The target is the TrpR like protein YerC/YecD from the Patescibacteria group.

Target sequence: MAKFANPSKLSKEEQEKLLIQLCQAIAKLNNPAEAAQFLKDLLSSQEAEMLAKRLKTAELLIAGKTYADICSVLKMASNTVAKIHEWLKLSGEGYRLVLERISKEESARDSLEERFDYLSWRNVKRRYPLYFWPQLLLENVIKTAKEDDKRKLKVILKKMDKKAALYKRLDKLLNKYSSARRARRSN

Starting binder: DSDAFIKLLAVFIRFQEYKELNPGSTSPEYKARVKSYLDKIIELAKDNPNPHARSILDYAEFRRAFYQ

Computed backbone of the complex, before any changes:
Amino acid sequence: MAKFANPSKLSKEEQEKLLIQLCQAIAKLNNPAEAAQFLKDLLSSQEAEMLAKRLKTAELLIAGKTYADICSVLKMASNTVAKIHEWLKLSGEGYRLVLERISKEESARDSLEERFDYLSWRNVKRRYPLYFWPQLLLENVIKTAKEDDKRKLKVILKKMDKKAALYKRLDKLLNKYSSARRARRSN
Amino acid sequence: DSDAFIKLLAVFIRFQEYKELNPGSTSPEYKARVKSYLDKIIELAKDNPNPHARSILDYAEFRRAFYQ
């Protein structure tokens, strides 16, 4: 009687070729908006959330946050956090590389709001503490600021480098959240 | 009181600008400057009653741990 062999997984060589292609695709993404579009096509919402949580967990662990803090903030199981921590002890160079680059590029260079339909992602951003997202923190400050404070912020902006992406974003936000009053007074 | 929050916000914005102007830096001078900004932000934020000052404080303490 012939045995039925279970169709096996791809060979190691075939798996390596697929992984190389995926790495090449990721390396060809030029900005967060392109990455968001690719990831939206590649992953389910649930998969994307888990990957985002794993990256944030690595960042929080590098920053010395406790497992209790991470689990509370990200709603993750402690064994998942522990697995990432073990990996950071052994290696973690990929996490450190990316996270250092992200930290230095926290400008509004390629606003996700301008190039990315993120309706499926908005609730994820809003559920996490604003202190993880300094650009969203600044937007929330401007959105809720009194008019006197907005005027003082405009004075601060005048002293900035006007070619900077941060200046352009803050100026755009101040105009956005002041335009209803300006339009009302003009009309 | 409102002026204290605006002073904090000015330093926070200047720090974000400093980071944008020094992309990819890992030099000891950059790290020291970042730590100096974070220390100043924490100093200005910790006694400020504005709810956004709490968020700025949490951000700065989180990031300072990364540069210890």

All structures and outcomes here are computed rather than measured, so every statement about binding is a prediction.

## Mutant 1

Problem: The starting binder is the first baseline. What does S55P, in its third helix, do?

Solution: The predicted effect is positive, and S55P is carried forward. Serine rests against target L137, while proline reaches W121 as well, its nonpolar ring plausibly suiting both. The binder also repositions, gaining a hydrogen bond from its D58 to target W121 and losing contacts with target Y131, so the benefit may not be purely local.

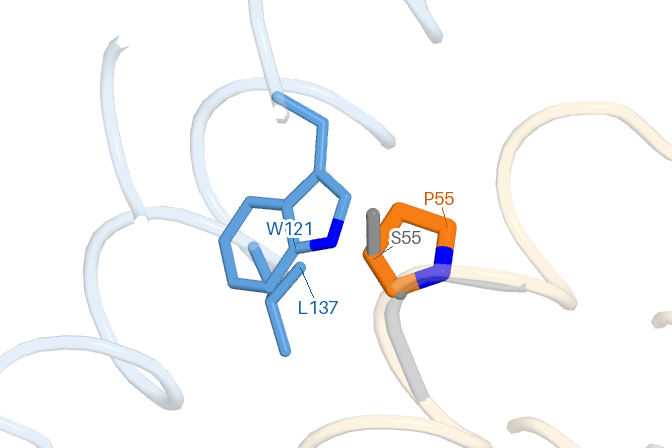
S55P beside target W121 and L137, with the old side chain gray, the new one orange and target residues blue. The close-ups each come from a single predicted structure, whose polar contacts are dashed; a bond that most other predictions lack is treated as absent in the text.

## Mutant 2

Problem: How does D58E/F62Y, further along helix 3, compare with the new baseline?

Solution: This pair has a positive predicted effect and joins the baseline. The longer glutamate keeps the salt bridge to target K125 and lies against W121, where aspartate made a hydrogen bond. Tyrosine retains phenylalanine's contacts with target L130 and W133 but leaves P32. Both swaps preserve the chemical character of their positions, and neither can be credited separately.

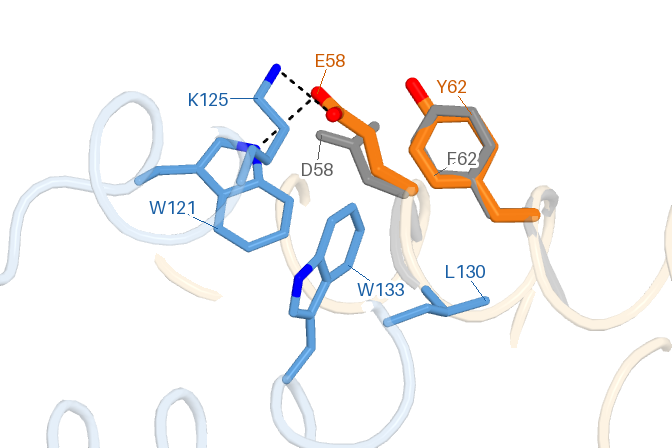
D58E/F62Y with target W121, K125, L130 and W133.

## Mutant 3

Problem: A10F/Q16W/H52Y/Y67N puts larger rings into helices 1 and 3 and removes one near the binder's end. What follows?

Solution: The predicted effect is strongly negative. Binder F10 meets target I156 as alanine did, W16 spreads from target P134 to Q135, L138 and L166, and position 67 still has no lasting partner. Y52 adds target L137 but loses histidine's hydrogen bond to T144. The binder moves, and its Y59 leaves target L130 and W133, perhaps because the added bulk does not fit.

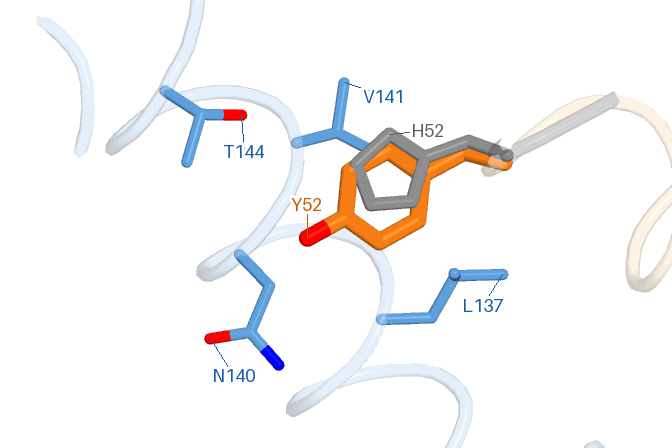
H52Y with target L137, N140, V141 and T144.

## Mutant 4

Problem: What comes of pairing two swaps in helix 1 with two in helix 3, as I13F/E17R/I56V/F66L?

Solution: A large negative effect is predicted. Binder F13 trades target M160 for L153 and L166. R17 forms a salt bridge with target D161 but gives up glutamate's backbone hydrogen bond there and its contact with M160. Position 56 still only grazes target L137, and L66 mostly loses phenylalanine's hold on L130. The new charge pair apparently cannot offset the other changes.

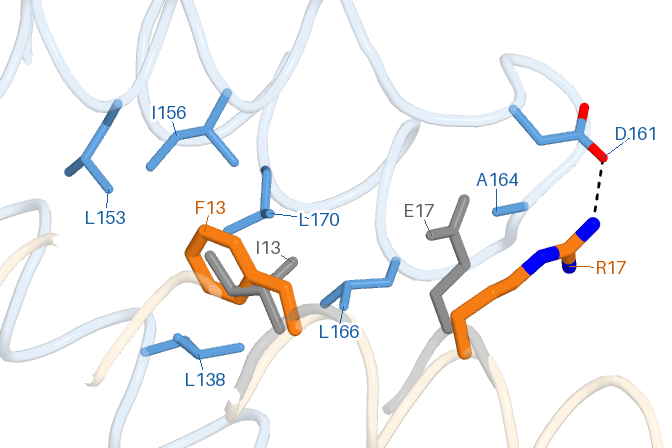
I13F/E17R among target L138, L153, I156, D161, A164, L166 and L170.

## Mutant 5

Problem: Q16L replaces a polar side chain in helix 1 with a nonpolar one. How does it fare?

Solution: The predicted effect is negative. Leucine sits against target P134 just as glutamine does, but the binder settles differently. Its P55, Y59 and Y62 lose target W121, L130 and W133 respectively, while its I56 gains L137. Those losses in helix 3 may matter more than the local chemistry.

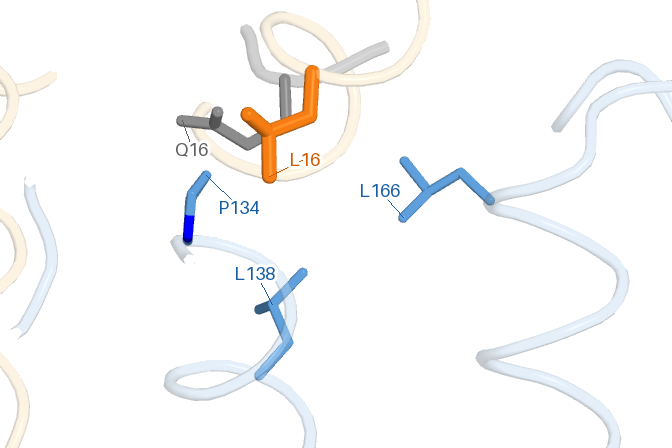
Q16L near target P134, L138 and L166.

## Mutant 6

Problem: What happens when a swap near the binder's end is added, giving Q16L/Y67H?

Solution: Again the prediction is for a negative effect. Binder L16 keeps target P134, and H67 only brushes Y128, where tyrosine had no lasting partner. The binder repositions, losing the salt bridge from its E58 to target K125, along with the contacts of P55 with target W121 and Y62 with target L130.

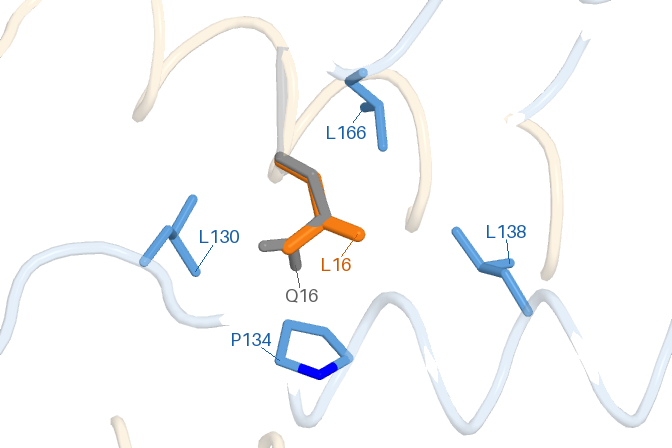
Q16L near target L130, P134, L138 and L166.

## Mutant 7

Problem: Both swaps in I6L/Q16I lie in helix 1. What is their effect?

Solution: It is predicted to be strongly negative. Binder L6 keeps target K152 but exchanges D149 for I156, and I16 extends from target P134 to Q135, L138 and L166. As the binder moves, its S2 loses the hydrogen bond to target D149, and its E20 trades the bond to the A165 backbone for target Q135 and R169. The original polar anchors may be worth more than their replacements.

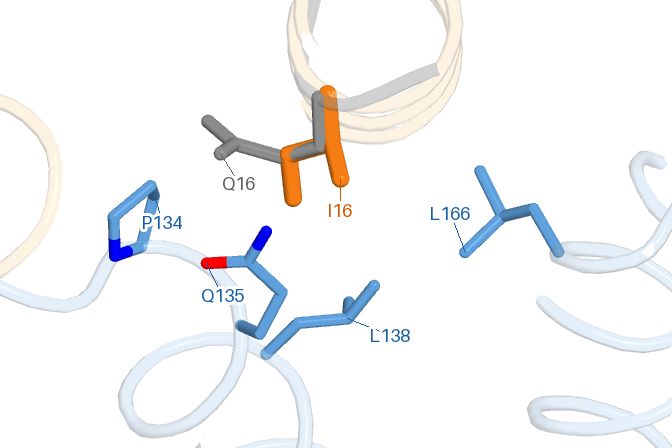
Q16I with target P134, Q135, L138 and L166.

## Mutant 8

Problem: Does P51R, in the loop before helix 3, make a difference?

Solution: The predicted effect is neutral, and the baseline stays. Proline has no stable contact with the target, and arginine only skims T144, probably too lightly to matter.

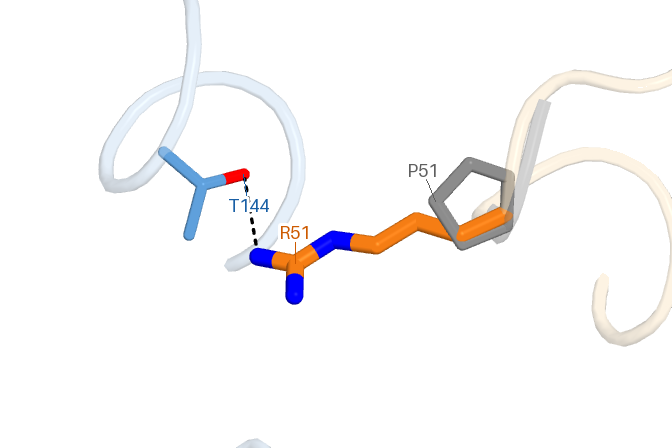
P51R beside target T144.

## Mutant 9

Problem: How does the binder respond to E20M/H52W, with swaps in helices 1 and 3?

Solution: Its predicted effect is negative. Binder W52 keeps histidine's contacts, including the hydrogen bond to target T144, and adds W121 and L137. M20 stays beside target A165 and L166, but it leaves A164 and lacks the carboxylate that hydrogen-bonded to their backbone. Those lost bonds are a likely cost, though neither swap is tested alone.

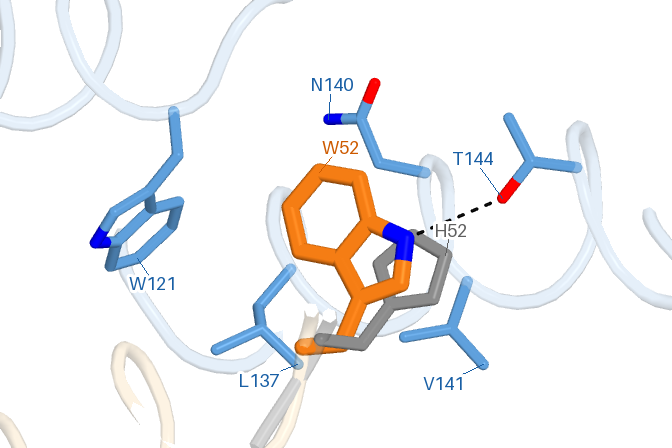
H52W with target W121, L137, N140, V141 and T144.

## Mutant 10

Problem: R54N removes a charge from helix 3. What changes?

Solution: The effect is predicted to be neutral, so the swap is not kept here. Arginine lies near target K125, a like charge, whereas asparagine just brushes W121. Any repulsion relieved seems small, as it could be between flexible side chains.

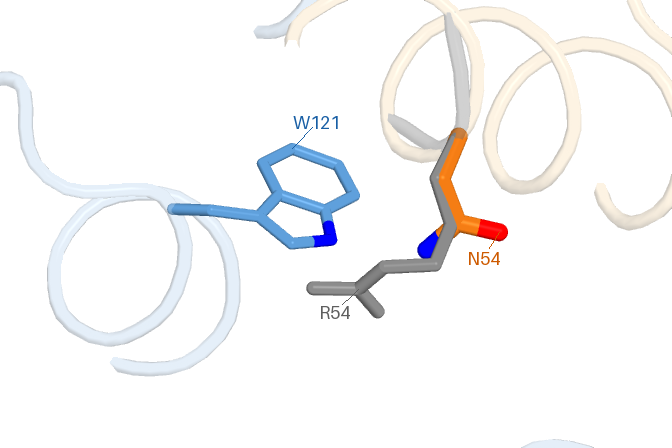
R54N beside target W121.

## Mutant 11

Problem: What does I13V/E20Y/R54A/Y59H do across helices 1 and 3?

Solution: The predicted effect is heavily negative, and no reliable binding arrangement emerges. In the baseline, binder I13 nestles among target L138, I156, M160 and L170, E20 bonds to the target backbone, R54 lies near target K125, and Y59 covers target L130, W133 and P134. Disturbing several anchors at once may be too much, but the new contacts are too uncertain to show a cause.

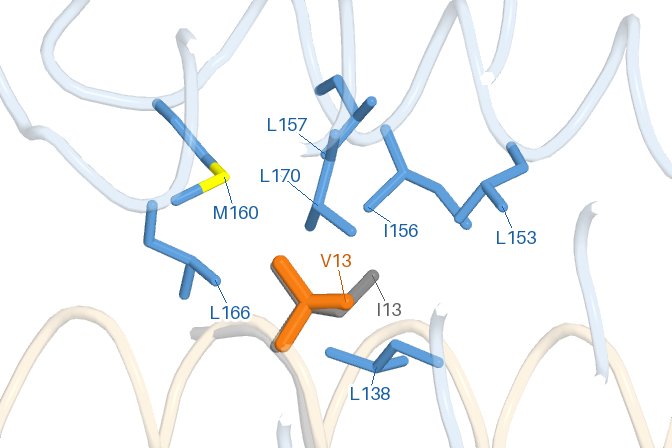
I13V with target L138, L153, I156, L157, M160, L166 and L170.

## Mutant 12

Problem: Y59K exchanges a ring in helix 3 for a charged chain. What is the result?

Solution: A strongly negative effect is predicted. Lysine abandons tyrosine's patch of target L130, W133 and P134 and forms a salt bridge with D117. The binder moves, with its P55, E58 and Y62 losing target W121, K125 and W133 respectively. The broad ring on this nonpolar surface appears to hold the helix in place.

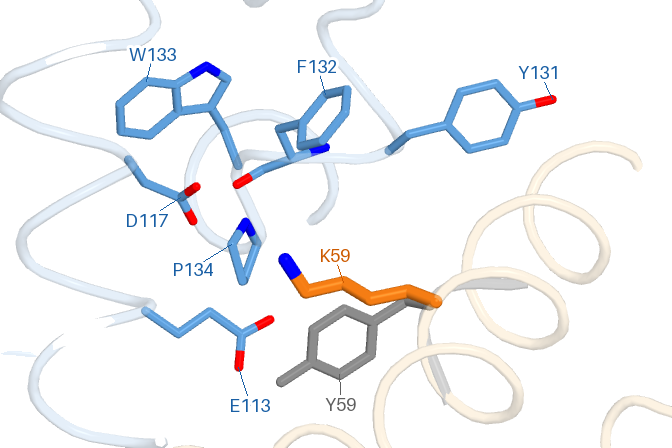
Y59K with target E113, D117, Y131, F132, W133 and P134.

## Mutant 13

Problem: Q16L/P51R/R54N/R63E combines three earlier swaps with a charge reversal in helix 3. How do they behave together?

Solution: Together they have a positive predicted effect, and all four enter the baseline. Binder L16 keeps target P134, R51 now rests against T144, and N54 grazes W121 in place of the like-charge pairing with K125. E63 makes less contact with target L130 than arginine did.

These contacts do not readily explain the gain. Alone, Q16L is predicted to be negative and P51R and R54N neutral. R63E is never tested alone, so the credit could belong to it or to the combination.

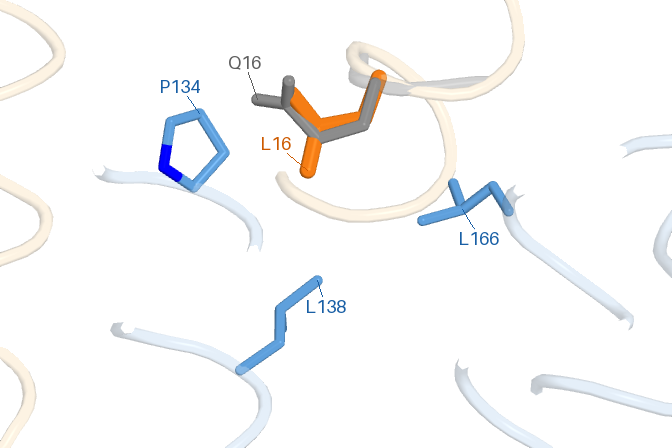
Q16L near target P134, L138 and L166.

## Mutant 14

Problem: Starting from this baseline, what does E58L do in helix 3?

Solution: The predicted effect is negative, and large. Here glutamate lies against target W121, hydrogen-bonds to it and forms a salt bridge with K125. Leucine cannot make either polar bond and merely skims K125, while binder Y62 loses target W133. This points to the carboxylate as the useful feature.

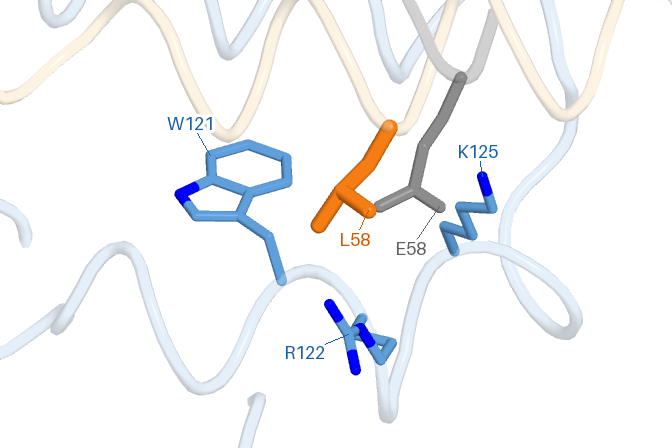
E58L with target W121, R122 and K125.

## Mutant 15

Problem: E17Y/N50H/R51P/E58R alters helix 1, the loop and helix 3. How does it compare?

Solution: The prediction is a sharply negative effect. Binder Y17 keeps target M160 and adds A164, but loses the hydrogen bond to the D161 backbone. Position 50 remains without a partner, and restoring P51 gives up target T144. R58 forfeits target W121 and K125, only brushing Y128 and Y131. That fits a need for an acid at 58, although the other swaps may contribute.

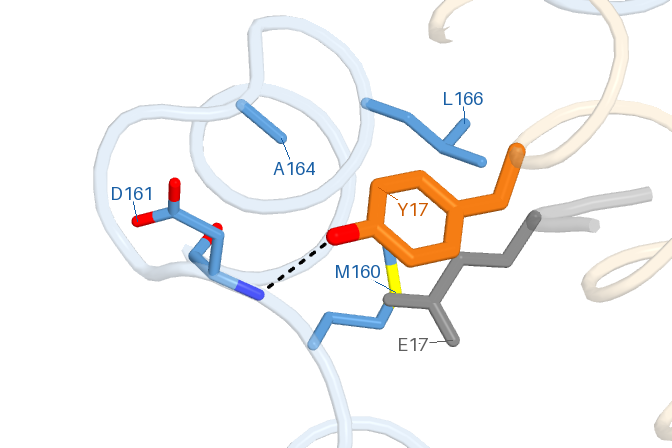
E17Y with target M160, D161, A164 and L166.

## Mutant 16

Problem: L9F/L16A enlarges one side chain in helix 1 and shrinks another. What is the net effect?

Solution: It is strongly negative in the prediction. Binder F9 adds target L138 and L153 to leucine's contact with V141, while A16 makes only faint contact with target P134, L138 and L166. Binder F5 moves off target V141, S2 loses its bond to target D149, and I13 leaves target I156. Crowding at 9, a gap at 16, or both could be responsible.

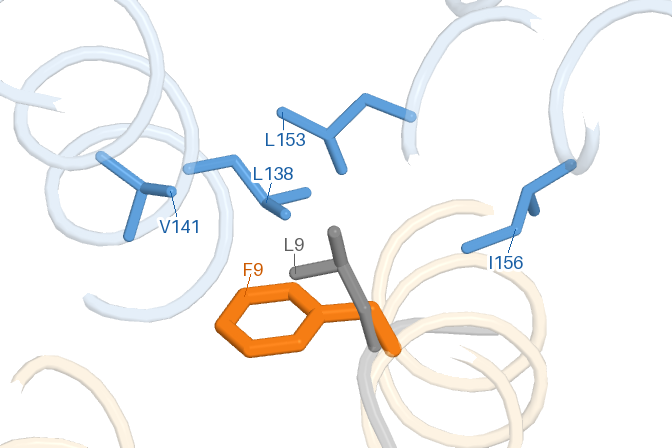
L9F with target L138, V141, L153 and I156.

## What the target wants

The best design is mutant 13, which carries Q16L/P51R/R54N/S55P/D58E/F62Y/R63E. It has a confidently modelled interface and is predicted to bind far better than the starting binder.

Final binder: DSDAFIKLLAVFIRFLEYKELNPGSTSPEYKARVKSYLDKIIELAKDNPNRHANPILEYAEYERAFYQ

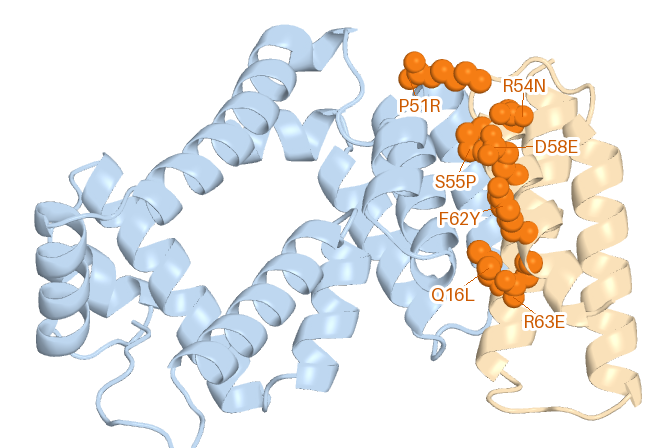
The final complex, with the target pale blue, the binder pale orange and the side chains changed from the start as orange spheres.

In binder helix 1, the predictions favor keeping the nonpolar face of F5, I6, L9, A10, F12 and I13, which covers the target surface around L138, V141 and I156. Polar anchors flank it: binder S2 and D3 meet target D149 and K152, and binder E17 and E20 bond to the target backbone at D161, A165 and L166. Leucine at 16 is favored only in combination.

In helix 3, they favor histidine at 52 bonding to target T144, proline at 55 against W121 and L137, and an acid at 58 facing W121 and K125. Aromatic rings at 59, 62 and 66 cover the target patch around L130 and W133.

The predictions argue against removing the acid at 58 or putting lysine at 59. With less certainty, since those swaps come in groups, they also disfavor larger rings in helix 1 and replacing E17 or E20. Extra contacts or a new salt bridge tend not to pay when established anchors are lost.